Substitutions in an antibody Fv against a Pseudonocardiaceae helix-turn-helix protein

Target, the helix-turn-helix protein (possibly a single domain): MSQNLDEFAGNSAADADQARIDAEDCGRLIEVARTEKGWSRTHLAETAGVPETEVIAFEEGRTSPVEPMLSTLLQAMGHI

Starting Fv, heavy (H:) and light (L:) chains each numbered sequentially: VH: EVQLQQSGPELEKPGASVKISCKASGYTFTNYAMNWVKQSNGKSLEWIGNIDPGTGITSYNQKFKGRATLTVDKSSSTAYMQLKSLTSEDSAVYYCARDGGLLNYLVYWGQGTTLTVSS VL: DIQMTQSPASLSASVGETVTITCRASKNIIFLLAWYQQKQGKSPQLLVYNADKLEEGVPSRFSGSGSGTQFSLKINSLQPEDFGSYYCQHYLTPPFTFGGGTKLEIK

Predicted starting complex, target first:
Amino acid sequence: MSQNLDEFAGNSAADADQARIDAEDCGRLIEVARTEKGWSRTHLAETAGVPETEVIAFEEGRTSPVEPMLSTLLQAMGHI
Amino acid sequence: EVQLQQSGPELEKPGASVKISCKASGYTFTNYAMNWVKQSNGKSLEWIGNIDPGTGITSYNQKFKGRATLTVDKSSSTAYMQLKSLTSEDSAVYYCARDGGLLNYLVYWGQGTTLTVSS
Amino acid sequence: DIQMTQSPASLSASVGETVTITCRASKNIIFLLAWYQQKQGKSPQLLVYNADKLEEGVPSRFSGSGSGTQFSLKINSLQPEDFGSYYCQHYLTPPFTFGGGTKLEIK
């Protein structure tokens, strides 16, 4: 699993677009998984051991979906 | 635009090894994982594994671990799958397929390589 | 490993009909499911990813739905070019397993 945001933008516009799509998709993934459990962003953050601001930014697609953050959040919810 | 061109058909005997190539063009080779899929009898699809071309990190389906080896040549944008200790059950069509980048749905597929293993 | 149970195994329908193919995962995969179409003699092609997103260039008569363990692919107003085989695949954790496929025959 690779980082797709700013580090790949220099290769092409298509790669930069894919990085933005990946961030949005992974943000949606965490939001859907969390709301399915009835969890607040605060509860996810506390259970995962990460700042709530990081959960918010991740869900909104504002951060690179770099491991281990995606796996950490999914694991906190018991999905992996 | 994106193209995955696989090597031609293979005919082998039991116990042999085969190496199938997949040449990629139309995108940045190191930004997307390359996956390999087996199709038996024109029906069943099985994920064999994938490789991150930037890091060389691989993941394998346990069914193929120890027999399948995935490699890349970054300078030629080519992925390879080697399969050893062939049996007739390995007769199938083998596909390379590029994923979506971060999530592993398979966006572009090669044309397939037919492997026939017979005595 | 996560098992993907796809049904029906085969199906016959007429041009203009609407059909639904289903896929059940043995474990919650959230929405990490794709659908592929394979026409006879050709490679599979991505139709739907992340359960409900249409790949670019796929006709809008195709739609995906579901989350968790139950997923569907719906094809409205079948066209002659829609015959072939359809497969689901999950991608939560390796191995990324496929459903057994559905052969769609159009009369």
């Amino acid at each position: 699993m690779s980082q797709n945001l700013d580090e790949f933008a220099g290769n092409s516009a298509a790669d930069a677009d894919q990085a933005r799509i990946d961030a949005e998709d992974c943000g949606r993934l965490i939001e859907v998984a969390r709301t399915e459990k009835g969890w607040s962003r605060t509860h996810l953050a506390e259970t995962a051991g990460v700042p709530e601001t990081e959960v918010i930014a991740f869900e909104e697609g504002r951060t690179s979906p770099v491991e281990p953050m995606l796996s950490t959040l999914l694991q906190a919810m018991g999905h992996i | 635009e994106v193209q995955l061109q696989q090597s031609g058909p293979e005919l082998e005997k039991p116990g042999a090894s085969v190496k199938i190539s997949c040449k990629a063009s139309g995108y940045t080779f190191t930004n997307y994982a390359m996956n390999w899929v087996k199709q038996s009898n024109g029906k069943s699809l099985e994920w064999i594994g994938n490789i991150d071309p930037g890091t060389g990190i691989t993941s394998y389906n346990q069914k193929f671990k120890g027999r399948a080896t995935l490699t890349v040549d970054k300078s030629s944008s080519t992925a390879y799958m080697q399969l050893k200790s062939l049996t007739s059950e390995d007769s199938a069509v083998y596909y390379c397929a590029r994923d979506g980048g971060l999530l592993n749905y398979l966006v572009y597929w090669g044309q397939g390589t037919t492997l026939t293993v017979s005595s | 490993d996560i098992q993907m149970t796809q049904s029906p195994a085969s199906l016959s329908a007429s041009v203009g009909e609407t059909v639904t193919i289903t896929c059940r995962a043995s474990k919650n995969i959230i929405f990490l499911l794709a659908w592929y179409q394979q026409k006879q003699g050709k490679s599979p092609q991505l139709l739907v990813y992340n359960a409900d997103k249409l790949e670019e260039g796929v006709p809008s008569r195709f739609s995906g739905s579901g989350s968790g363990t139950q997923f569907s692919l719906k094809i409205n107003s079948l066209q002659p070019e829609d015959f072939g085989s359809y497969y689901c695949q999950h991608y939560l954790t390796p191995p990324f397993t496929f459903g057994g496929g559905t052969k769609l025959e159009i009369k």

All structures and effects below were computed, and none was confirmed by experiment.

The first mutant, H:p.Gly101Ser, left predicted binding unchanged from the starting baseline. In CDR-H3, the glycine had only grazed target Asp22, whereas the serine formed a hydrogen bond with it. An aspartate is already well solvated by water, which may explain the lack of gain. The substitution was not kept.

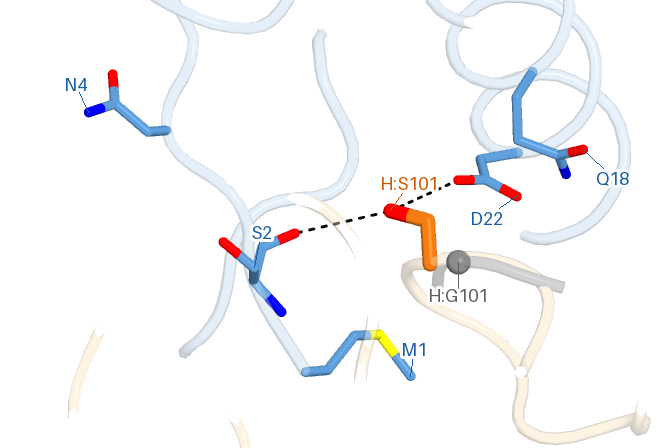
H:p.Gly101Ser near target Gln18 and Asp22, with the old side chain in gray, the new one in orange and target residues in blue. Each close-up shows one of several predicted models, with close polar atoms joined by dashes; only those that persist from model to model count as bonds in the text.

L:p.Glu55Lys made no appreciable difference to predicted binding and was set aside. Neither residue at this CDR-L2 position held a steady contact, so the reversed charge apparently had no partner. Elsewhere, H:Leu102 picked up a contact with target Leu70.

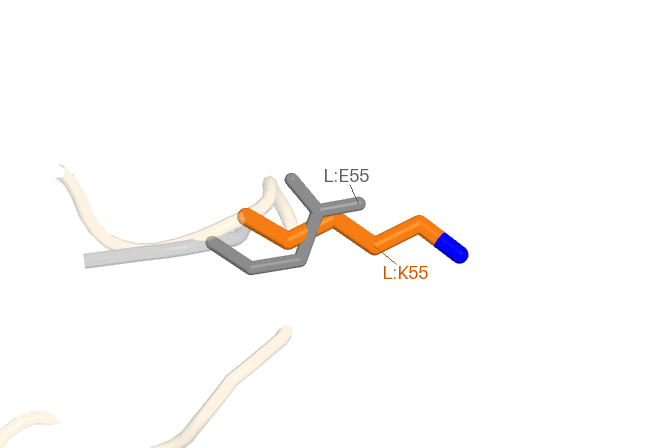
L:p.Glu55Lys, with no target residue near enough to draw.

With H:p.Tyr32Phe, predicted binding was again unchanged, and the baseline stood. Both rings rested against target Gln18 from CDR-H1, suggesting that the tyrosine hydroxyl contributed little. The contact between H:Leu102 and target Leu70 appeared here too.

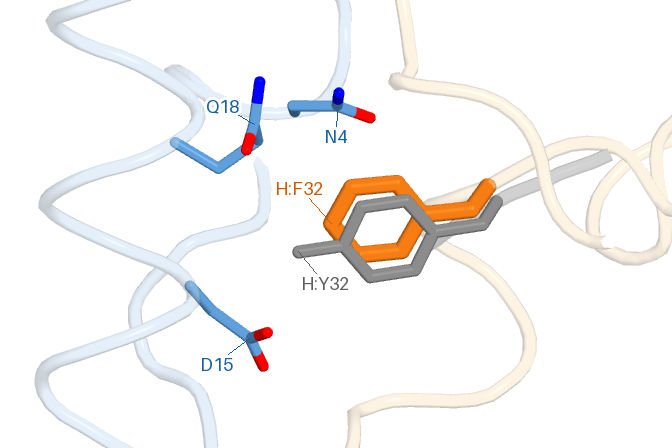
H:p.Tyr32Phe with target Asp15 and Gln18.

H:p.Leu103Phe improved predicted binding and became the baseline. The CDR-H3 leucine had lain against target Cys26, while the phenylalanine reached Leu29 on the next helical turn. The broad ring probably covered this nonpolar surface better. L:Asn28 also gained contact with target His79, although H:Leu102 lost target Pro65 and L:Asn50 lost its hydrogen bond to target Asp25.

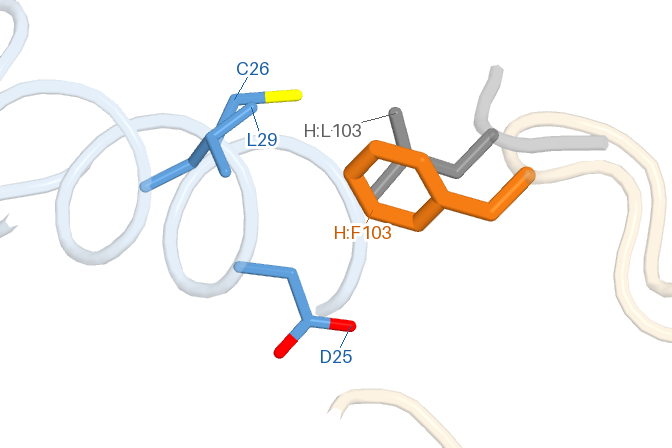
H:p.Leu103Phe beside target Asp25, Cys26 and Leu29.

Predicted binding was reduced by L:p.Leu32Ser, so the leucine stayed. It had pressed against target Leu29 from CDR-L1, and the small, polar serine scarcely reached that residue. H:Phe103 also traded target Leu29 for Asp25, and L:Leu92 lost target Ile80. The likely cost was poorer burial of hydrophobic surface around target Leu29.

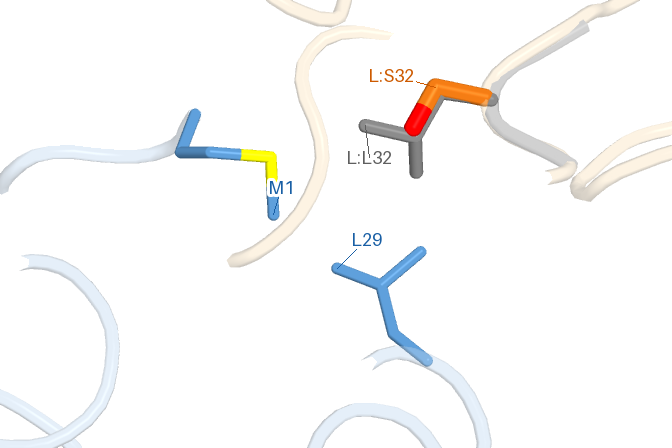
L:p.Leu32Ser next to target Leu29.

The mutant H:p.Leu102Val showed improved predicted binding and replaced the baseline. In CDR-H3, leucine had contacted target Asp22 and Cys26; valine kept Asp22 and met Val66 in a target loop. The neighboring H:Phe103 now lay against target Asp25 and Cys26 instead of Leu29. The shorter, branched side chain may have found a snug nonpolar partner while leaving room for the ring.

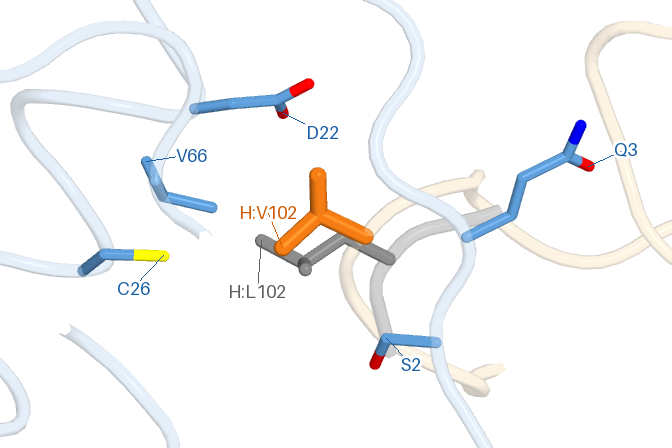
H:p.Leu102Val with target Asp22, Cys26 and Val66.

For L:p.Phe31Leu, predicted binding improved, and the substitution was carried forward. Both CDR-L1 residues contacted target Arg28, Leu29 and Val32. The difference showed in H:Phe103, which regained target Leu29 while keeping Asp25 and Cys26. Trimming the light-chain ring plausibly let both chains settle more closely around the helix.

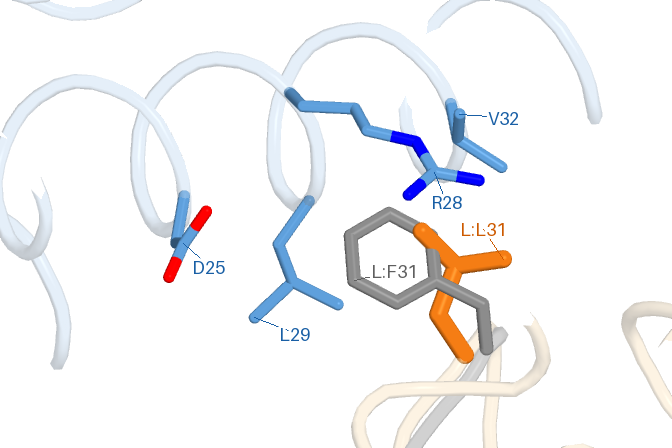
L:p.Phe31Leu against target Arg28, Leu29 and Val32.

H:p.Thr55Ser had essentially no effect on predicted binding and was not retained. Neither threonine nor serine at this CDR-H2 position engaged the target steadily, so the missing methyl group probably mattered little.

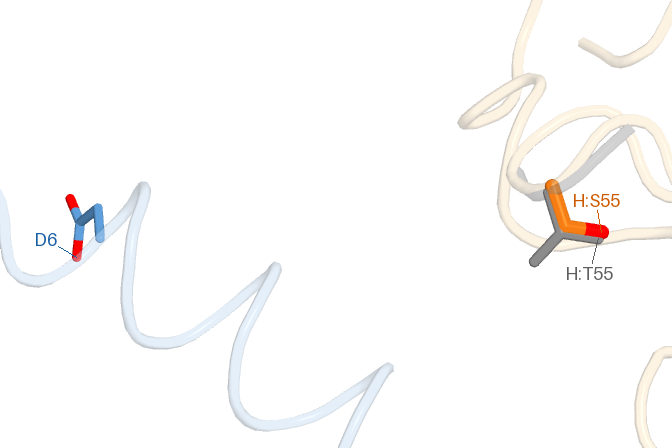
H:p.Thr55Ser and target Asp6.

A large reduction in predicted binding followed H:p.Phe103Thr, and the phenylalanine was kept. Its ring had spanned target Asp25, Cys26 and Leu29, whereas threonine only brushed Cys26. The Fv shifted on the target, and H:Val102 exchanged target Val66 for Pro65. Threonine is both smaller and more polar, and this mutant alone could not separate those properties.

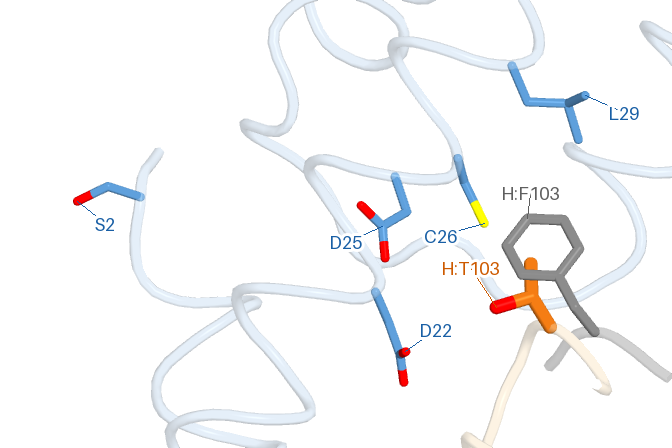
H:p.Phe103Thr near target Asp25, Cys26 and Leu29.

Predicted binding held level with H:p.Asn104Gly, which was not adopted. Although it sat next to H:Phe103 in CDR-H3, the position made no lasting target contact with either residue, and its side chain appeared dispensable.

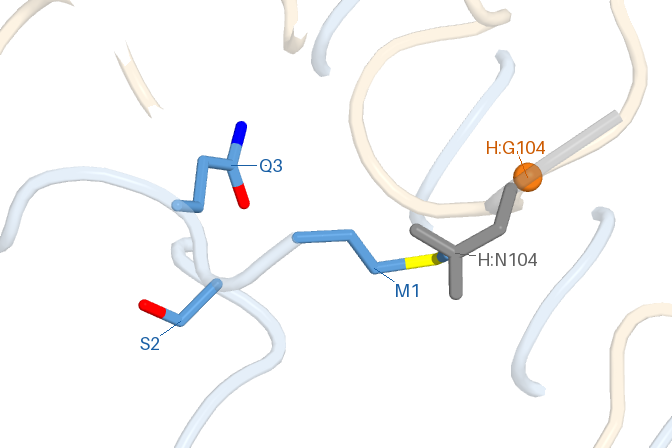
H:p.Asn104Gly with target Met1, Ser2 and Gln3.

L:p.Ile30Met reduced predicted binding, leaving the baseline in place. The CDR-L1 isoleucine had nestled among target Leu29, Val32, Ala33 and His79. Methionine reached target Leu74 but gave up Val32, keeping the rest. Its extra reach apparently did not make up for the fit of a compact, branched residue, and ordering its flexible chain may also have carried a cost.

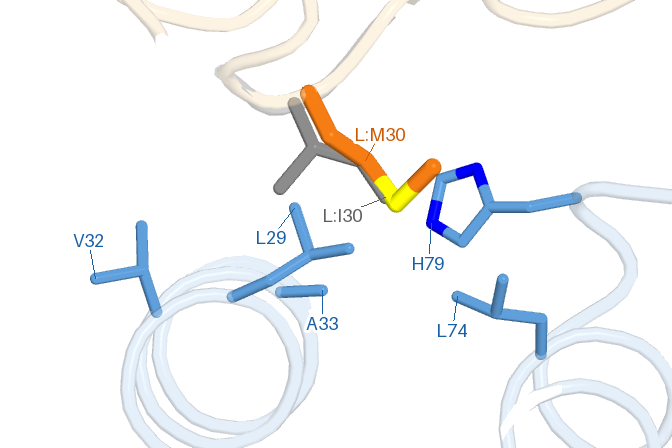
L:p.Ile30Met among target Leu29, Val32, Ala33, Leu74 and His79.

H:p.Asn31Phe left predicted binding about where it was and was not kept. This CDR-H1 asparagine had touched target Phe8 and hydrogen-bonded to Asp15 in the starting design, but had no steady partner in the current baseline. Phenylalanine added contacts with target Glu7 and Phe8, perhaps too peripheral to matter.

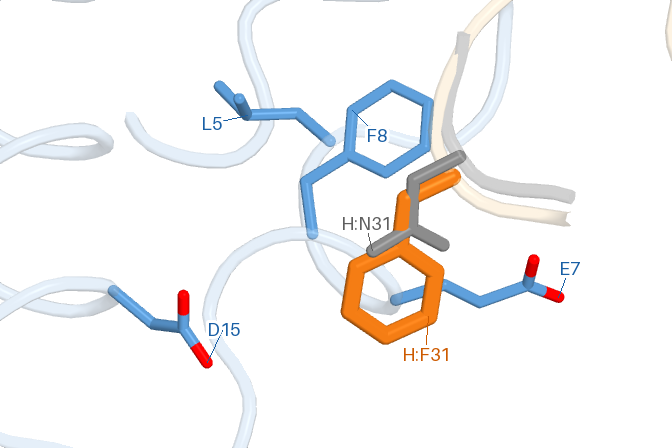
H:p.Asn31Phe near target Glu7, Phe8 and Asp15.

After L:p.Lys53Leu, predicted binding was unchanged, and the lysine remained. In the baseline, this CDR-L2 residue lay against target Asp25 and formed a salt bridge with it, but also sat close to the like charge of target Arg28. Leucine made only glancing contact with either. Removing an attraction and a repulsion together may have canceled out.

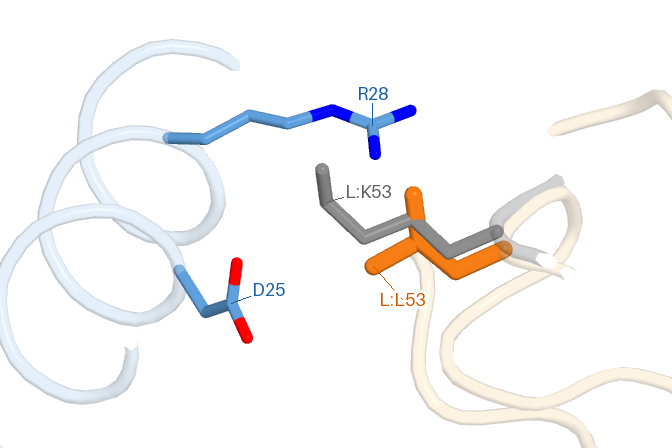
L:p.Lys53Leu with target Asp25 and Arg28.

The substitution L:p.Leu31Met reduced predicted binding and was discarded. Methionine preserved the leucine's contacts with target Arg28 and Leu29 but lost Val32, as it had at L:30. Since phenylalanine had reached Val32 and also trailed leucine, that contact could not be the whole explanation. The site seemed to suit moderate bulk with a branched shape.

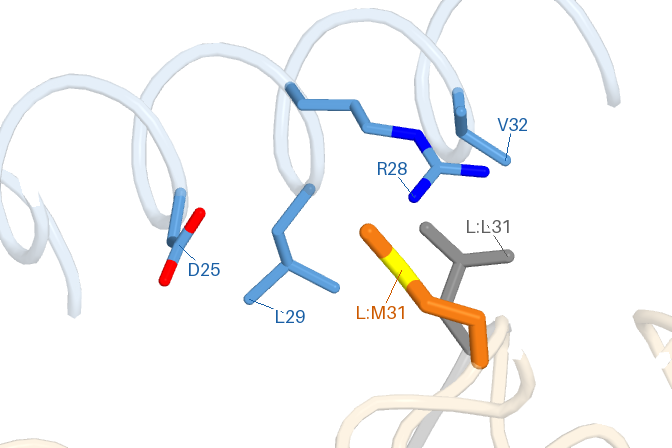
L:p.Leu31Met beside target Arg28, Leu29 and Val32.

No real change in predicted binding came from H:p.Ile51Val, and the baseline was retained. This conservative CDR-H2 substitution shortened a side chain that had no consistent target contact before or after.

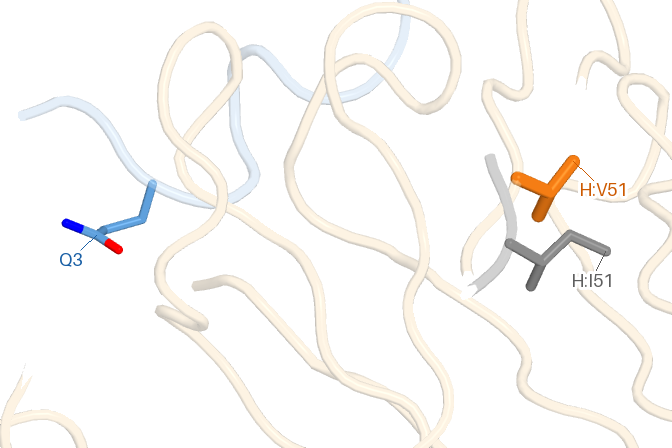
H:p.Ile51Val and target Gln3.

With H:p.Phe103Val, predicted binding was greatly reduced, so phenylalanine stayed. Valine lost target Asp25 and Leu29 and only skimmed Cys26, while H:Val102 moved from target Val66 to Cys26 and Pro65. Valine is nonpolar and about the size of threonine, so their similar outcomes pointed to lost bulk more than polarity. That reading also fitted the earlier advantage of phenylalanine over leucine.

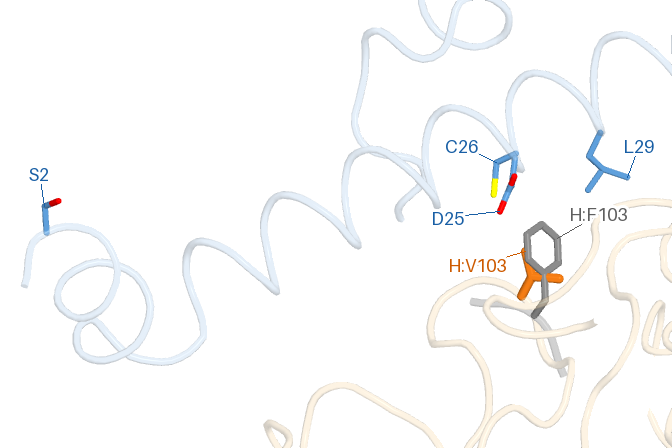
H:p.Phe103Val with target Asp25, Cys26 and Leu29.

H:p.Asp52Leu left predicted binding unchanged and was not carried forward. The CDR-H2 aspartate had no steady partner, and leucine merely grazed target Ser2, apparently burying too little surface to help.

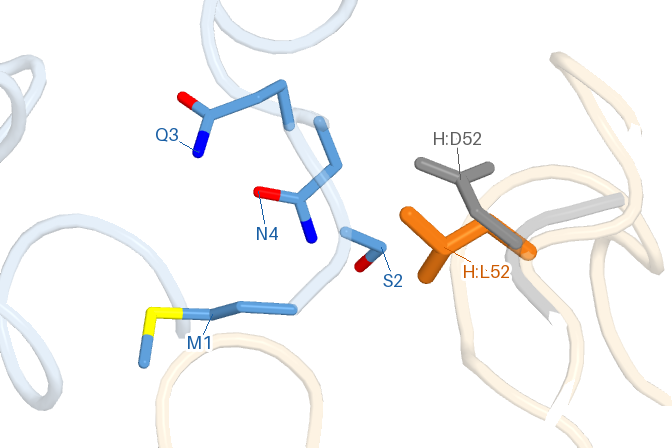
H:p.Asp52Leu near target Met1, Ser2, Gln3 and Asn4.

The best design combined H:p.Leu102Val, H:p.Leu103Phe and L:p.Phe31Leu. Its predicted binding was greatly improved over the start, and its interface was modelled with confidence.

Final Fv: VH: EVQLQQSGPELEKPGASVKISCKASGYTFTNYAMNWVKQSNGKSLEWIGNIDPGTGITSYNQKFKGRATLTVDKSSSTAYMQLKSLTSEDSAVYYCARDGGVFNYLVYWGQGTTLTVSS VL: DIQMTQSPASLSASVGETVTITCRASKNIILLLAWYQQKQGKSPQLLVYNADKLEEGVPSRFSGSGSGTQFSLKINSLQPEDFGSYYCQHYLTPPFTFGGGTKLEIK

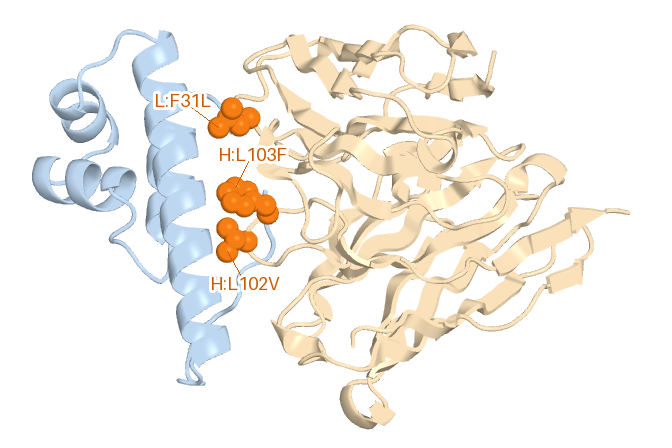
The final complex, with the target in pale blue, the Fv in pale orange and side chains differing from the start as orange spheres.

Overall, the predictions favored close nonpolar packing by CDR-H3 and CDR-L1 on the target's helical face from Asp22 to Ala33, centered on Leu29. They called for a large ring at H:103 to cover target Asp25, Cys26 and Leu29, with the smaller valine at H:102 meeting target Asp22 and Val66. In the light chain, they favored branched aliphatic residues around target Leu29 and Val32: isoleucine at L:30 and leucine at L:31 and L:32.

Around that core, L:Asn28 hydrogen-bonded to target Glu36 and touched His79, L:Asp52 formed a salt bridge with target Arg28, and L:Leu92 and L:Thr93 rested on target Ile80. These positions were never varied, so their individual worth remained unknown.

The predictions argued against small residues at H:103, serine at L:32, methionine at L:30 or L:31, and a return to phenylalanine at L:31. They offered no reward for an extra hydrogen bond to target Asp22, added contacts near the target's N-terminus, or substitutions at positions that did not touch the target. What they favored was a side chain of the right size and shape at each position around target Leu29.